Swaps in a minibinder against a Nitrospira DUF3574 protein

The target is a DUF3574 domain-containing protein from Nitrospira sp., or possibly one domain of it. Its site is an exposed strand and a neighboring helix.

Target sequence: MLGPYPSMRHARLAFTLLMLLICIGCTSTPPTCLPGTHPIVLDSLYFGTTTPDGVVTEQEWQAFLTDTVGAEFPEGLTSWTGHGRWRNSGGSVAAETSYLLQLAHDGEEARERGLQRLIQTYKTRFHQKAVMRIRSQACRSF

The starting binder has 77 residues: MERLDDFDDYRFLFLDRDGNVVAAARYDKDEGELSMYNLKNGQEIYIYADDEDDVFDFLEQLAQYLGDDVEVYFDFS

Structure prediction before any mutation:
Amino acid sequence: MLGPYPSMRHARLAFTLLMLLICIGCTSTPPTCLPGTHPIVLDSLYFGTTTPDGVVTEQEWQAFLTDTVGAEFPEGLTSWTGHGRWRNSGGSVAAETSYLLQLAHDGEEARERGLQRLIQTYKTRFHQKAVMRIRSQACRSF
Amino acid sequence: MERLDDFDDYRFLFLDRDGNVVAAARYDKDEGELSMYNLKNGQEIYIYADDEDDVFDFLEQLAQYLGDDVEVYFDFS
Repeated sequence: MLGPYPSMRHARLAFTLLMLLICIGCTSTPPTCLPGTHPIVLDSLYFGTTTPDGVVTEQEWQAFLTDTVGAEFPEGLTSWTGHGRWRNSGGSVAAETSYLLQLAHDGEEARERGLQRLIQTYKTRFHQKAVMRIRSQACRSF
Repeated sequence: MERLDDFDDYRFLFLDRDGNVVAAARYDKDEGELSMYNLKNGQEIYIYADDEDDVFDFLEQLAQYLGDDVEVYFDFS
């Protein structure tokens, strides 16, 4: 059961429901990688840096990459410093320096658990309320 | 938008201005995890947020990310 909508729901819902029923039957299959390529998971992680007493320093970030991320993902990582902007619920734009981490991996349970551990470690160590993760499927060619 | 304190998790649908569902999301209170599946491109977004009071702000940000005029609704089904 859906909650209330602000739009003229009943007329558009009837038309949209018919179109959604057609689209529901068109579920996509997982993409097959081209010959000579392999499926991978690409995780992009966005870490906030504001703490109750200051900021996560570059030295602290490098230590985290070495002692936590490197242990969980020895194949390699890409990391950089970003400047995030987003719109708050009141319509204002907020900005914060962010650390970004990109990990390519096989998507197996051990890698997923390692990713969950490093996220929780960052949140605990640096008193962060939230971490954002964008997960995509891709094909790796070599 | 108000919290629903009586559930183990909350479910949401993102609708465009024409009423098409463009994404679905779920907040797992026990794991502190907001997850969204983008139905248009298959991208998954996870926000590991321990405080459920922040969830509505994240849902508004996800709606803005998905497009102009995208609105989020509770899914009680």

All structures and binding effects described here are computed, and none is measured.

At the start, the binder's fourth strand pairs with target residues V131 to R135. Binder E44, Y46 and Y48 face the target's arginines and helix, while Q43, I45 and I47 lie against target M132 and I134. The binder's first helix reaches target W86, R87 and S89. Each variant is made from the running best, initially this design, and compared with it. Swaps always name binder residues.

1. G19Y and E60T leave predicted binding essentially unchanged. Loop position 19 makes no steady contact with either side chain. In the helix, T60 packs against target S89, a contact the glutamate lacks, and the pose shifts without clear benefit. Neither swap is kept.

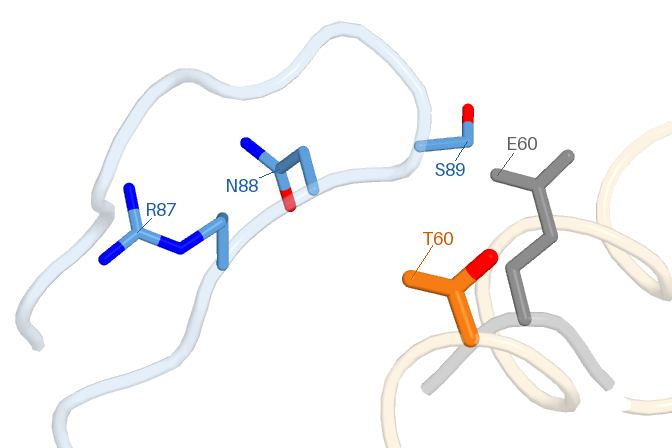
E60T near target R87, N88 and S89, with the old side chain gray, the new one orange and target residues blue. The close-ups each come from a single predicted structure, whose polar contacts are dashed; the text goes by what most predictions agree on, which may be fewer bonds.

2. With E44K, Y48M and E60Q, predicted affinity falls sharply, and the binder cannot be placed reliably. On the strand, E44 normally forms a salt bridge with target R135, which lysine would probably repel. Y48 hydrogen-bonds to target Q116 and R133 and packs against both and I119, but methionine has neither its ring nor its hydroxyl. Either loss could matter, and the starting design stays.

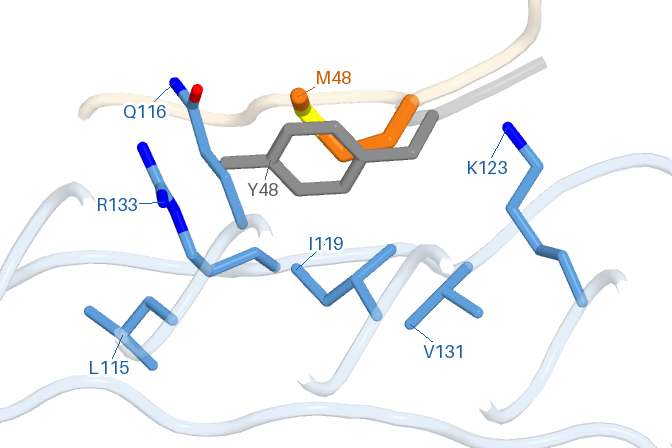
Y48M among target L115, Q116, I119, K123, V131 and R133.

3. The pair E44Q and I47S scores far below the running best and is dropped, its pose uncertain. Glutamine keeps the shape of E44 but lacks the charge that complements target R135. Serine removes most of the nonpolar surface that I47 lays against target M132.

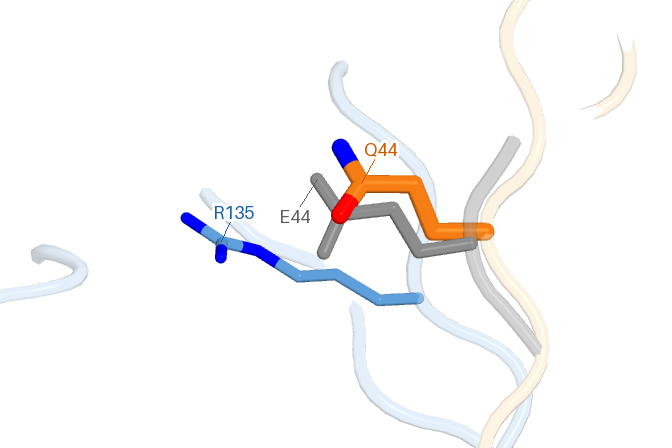
E44Q beside target R135.

4. R17S and Q64R score about level with the running best, which stays. Loop position 17 has no steady contact before or after. The pose shifts, and the binder's helix loses the contacts of Q64, D57 and Q61 with target R87, S89 and W86, respectively. These contacts therefore seem to contribute little.

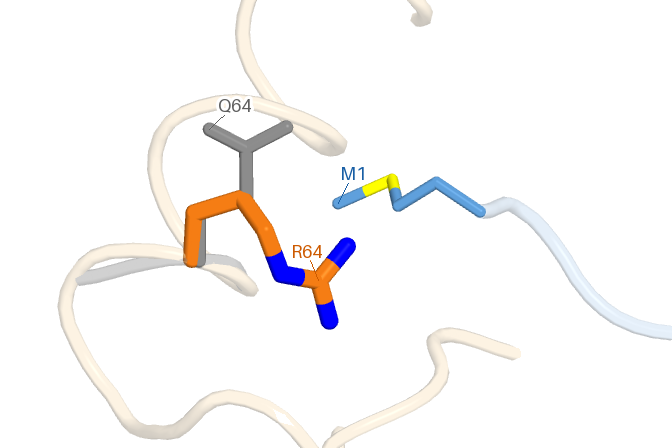
Q64R with target M1, the old binder laid onto the new pose.

5. D18N, Y48I and E60R are strongly disfavored by the calculation, which finds no dependable binding arrangement. D18 and E60 have no steady target contacts to lose, so suspicion falls on position 48. Isoleucine is shorter than tyrosine and cannot make its side-chain hydrogen bonds. The variant is discarded.

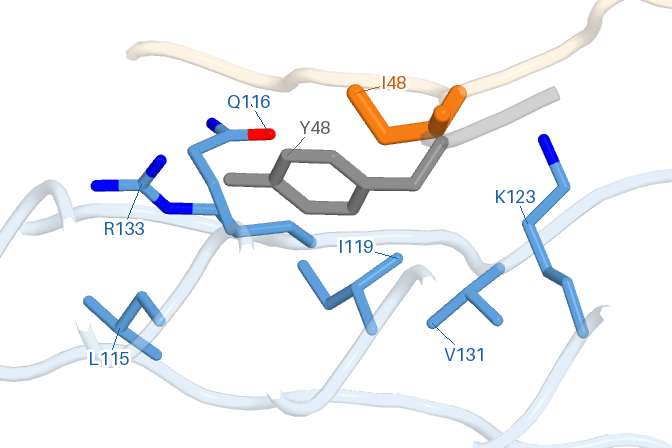
Y48I among target L115, Q116, I119, K123, V131 and R133.

6. With L15I and Y48I, predicted binding is greatly reduced, and placement is again unreliable. L15, in the first strand, makes no steady target contact. Y48I is the swap shared with the previous variant, which suggests that a nonpolar side chain alone cannot replace tyrosine against target Q116, I119 and R133. Neither swap is retained.

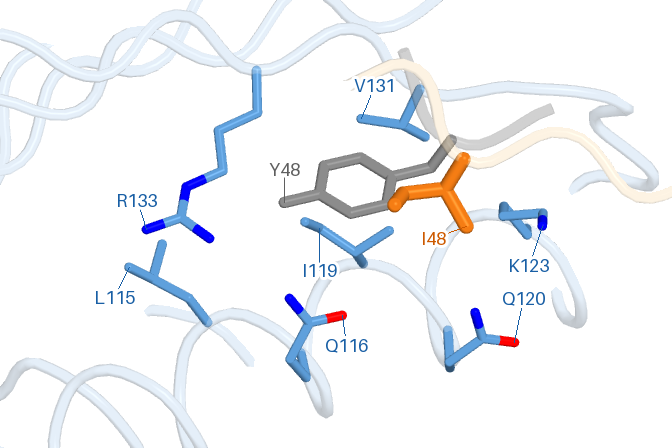
Y48I among target L115, Q116, I119, Q120, K123, V131 and R133.

7. Q43M and Q64F leave predicted affinity about where it is. Methionine rests on target I134 as glutamine does, while F64 loses the contact with target R87 in a shifted pose. Added hydrophobicity at these positions brings no evident gain, and the starting design remains.

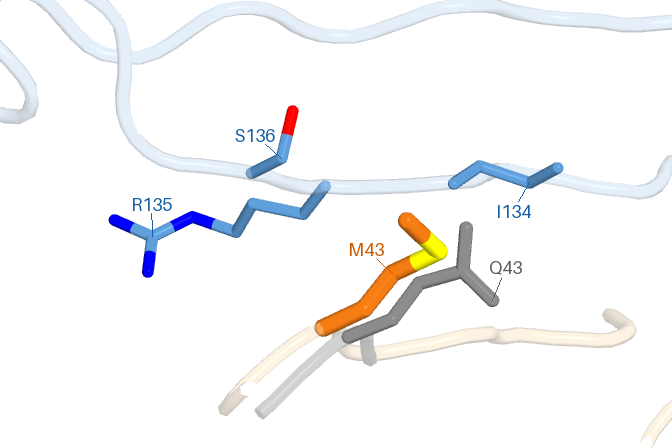
Q43M beside target I134, R135 and S136.

8. With D6P and Y46F, predicted affinity rises, and this variant becomes the running best. F46 preserves the backbone hydrogen bond to target R133 and the packing against R133 and R135, so the tyrosine hydroxyl appears dispensable here. Loop position 6 stays out of steady contact, and binder D57 loses its hydrogen bond to target S89. The contacts do not explain the gain.

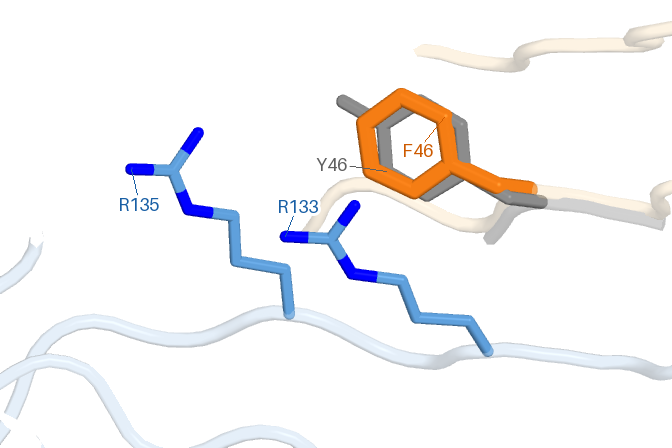
Y46F beside target R133 and R135.

9. E33Q, E44S and I47R score far below the new running best, with no trustworthy pose, and are set aside. E33, in the third strand, only grazes target Q116. The likelier causes are serine, which cannot form the salt bridge with target R135, and arginine, which puts a charge where I47 meets nonpolar target M132.

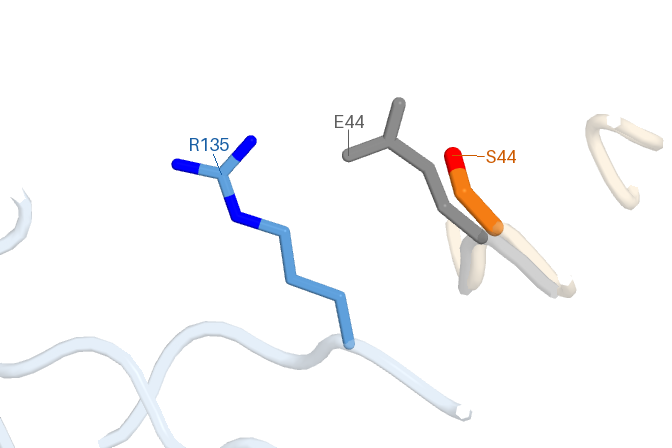
E44S beside target R135, the variant laid onto the earlier design's pose.

10. I45W and D50Q reduce predicted binding and are not kept. Tryptophan still packs on target M132 and I134, but the pose shifts, perhaps to accommodate its bulk. In the loop, neutral Q50 gives up the salt bridge with target K123 and only brushes K123 and K129. New packing between binder A49 and target A130 apparently does not compensate.

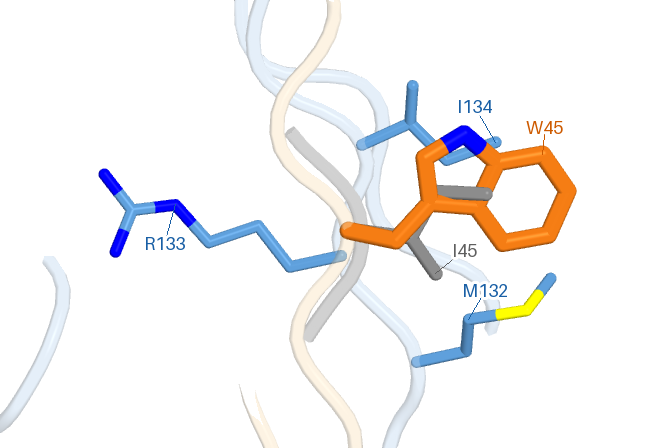
I45W against target M132, R133 and I134, the old binder laid onto the new pose.

11. For I47L, Y48T and Q64D, predicted affinity falls steeply, and the modelled complex is unreliable. Leucine keeps a nonpolar group for target M132, though with different branching, and Q64 has little contact to lose. Threonine is probably too short to fill the place of Y48, so this variant says little about leucine itself. The running best stands.

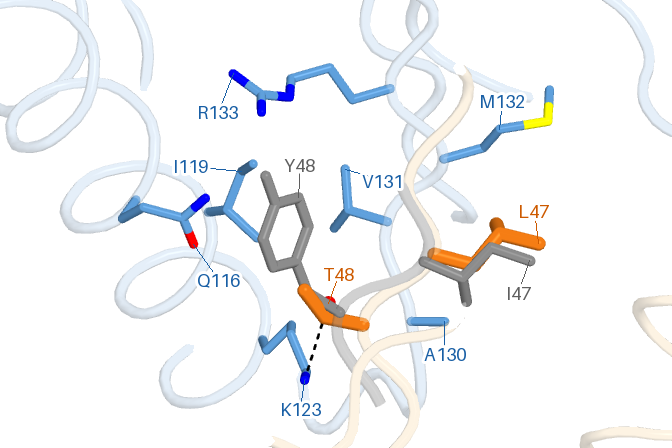
Y48T and I47L with target Q116, I119, K123 and A130 to R133.

12. The calculation strongly disfavors Q43S and I47K, yielding no convincing pose, and both are dropped. Serine shortens the side chain resting on target I134, while lysine brings a charge toward M132. As E44 and Y48 are intact, this strengthens the inference that position 47 needs to be nonpolar.

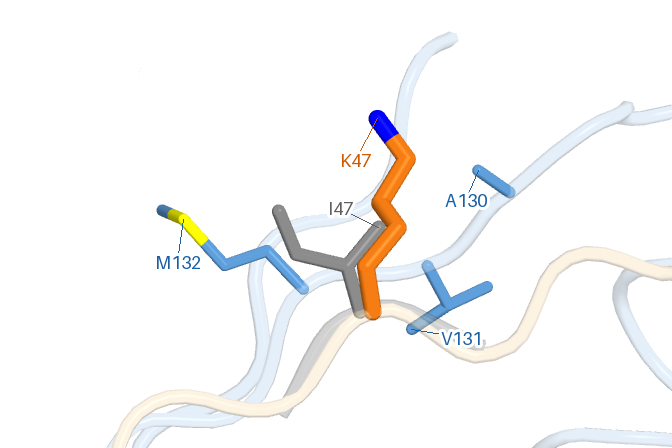
I47K near target A130, V131 and M132, the variant laid onto the earlier design's pose.

13. A49D and V72P improve predicted binding and are carried forward. At the end of the pairing strand, A49 makes only glancing contacts, whereas D49 packs against target K129 and A130. Binder D51 also gains a salt bridge with K129. Acidic groups plausibly suit this lysine-rich end of the site, although P72, in the fifth strand and without steady contact, may contribute indirectly.

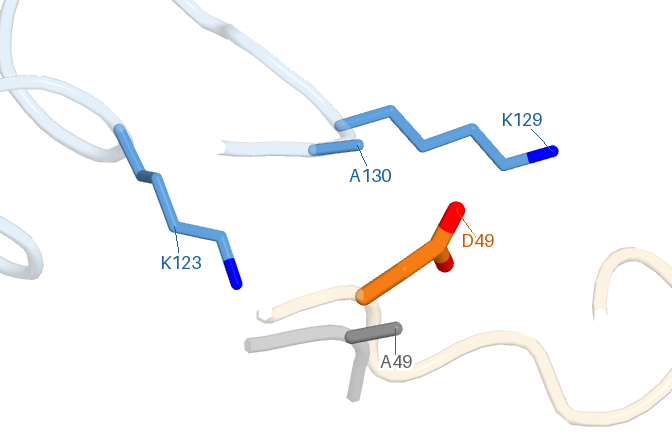
A49D near target K123, K129 and A130.

14. E33R and Y48N score below the running best and are not adopted. R33 only skims target E112 and Q116. In a shifted pose, N48 retains the hydrogen bond to target Q116, the packing on I119 and the backbone bonds to K123 and V131, but loses R133 and the packing on Q116. Its amide seems to replace part of what tyrosine provides.

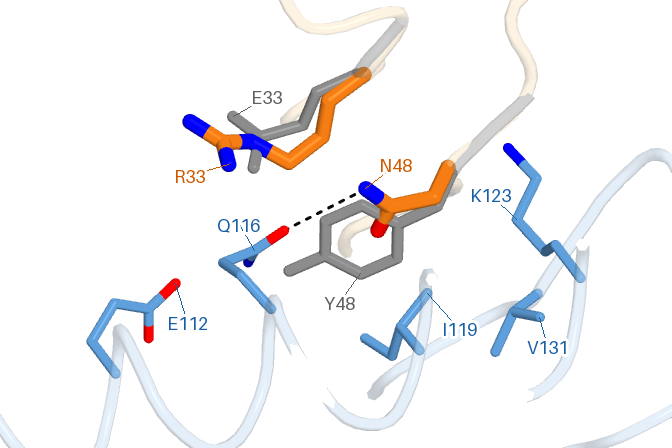
Y48N and E33R with target E112, Q116, I119, K123 and V131, the old binder laid onto the new pose.

15. With D49I, D50I and Q64Y, predicted binding is greatly reduced, and the running best holds. I49 only grazes target K129 and A130, binder D51 loses its salt bridge, and Y48 trades its backbone bond to target K123 for packing. I50 gains a backbone bond to K129 and F58 packs on target A130, while position 64 remains marginal. Removing negative charge beside the target's lysines probably outweighs these gains.

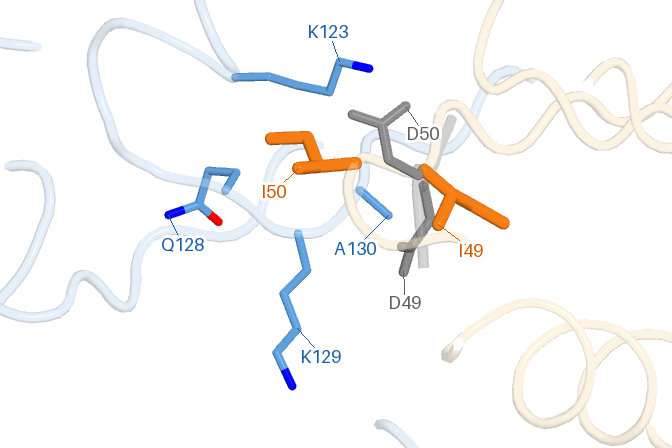
D49I and D50I near target K123, Q128, K129 and A130.

16. Q43E, I45V and F58W are favored by the calculation and give a new running best. The pose shifts, with the smaller V45 still packing on target M132 and I134. E43 lightly touches target I134, R135 and S136 instead of packing on I134, and helix position 58 exchanges packing on target W86 for slight contact with A130. Valine may let the strands settle together better, but no swap can be credited separately.

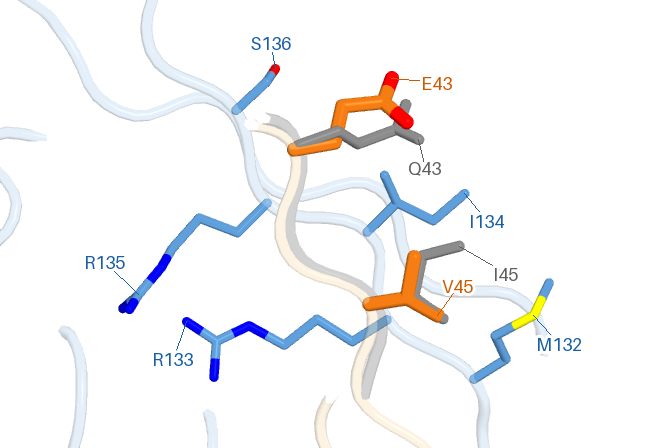
I45V and Q43E along target M132 to S136, the old binder laid onto the new pose.

This last variant is the best overall. It carries D6P, Q43E, I45V, Y46F, A49D, F58W and V72P, and scores far above the start with a confidently predicted interface.

Final sequence: MERLDPFDDYRFLFLDRDGNVVAAARYDKDEGELSMYNLKNGEEVFIYDDDEDDVFDWLEQLAQYLGDDVEPYFDFS

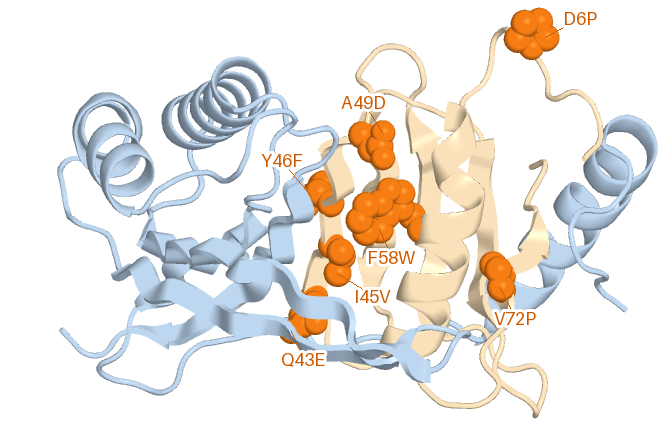
The final complex, with the target pale blue, the binder pale orange and the side chains that differ from the start as orange spheres.

Against this target, the predictions favor a paired strand, with binder positions 44 to 49 carrying the interface. One face has glutamate at 44 for target R135, an aromatic ring at 46 against R133 and R135, and tyrosine at 48 for Q116, I119 and R133. The other has modest, branched nonpolar side chains, V45 and I47, against target M132 and I134. Acidic residues suit the strand's end: in the final model, D49 packs on target A130, and D51 and D54 form salt bridges with K129. Binder Y73 adds packing on target L2, G3 and P4.

The calculations disfavor variants that replace Y48, put a polar or charged group at 47, remove the acid from 44, 49 or 50, or place tryptophan at 45. Each of these changes comes with other swaps, so its individual cost remains an inference.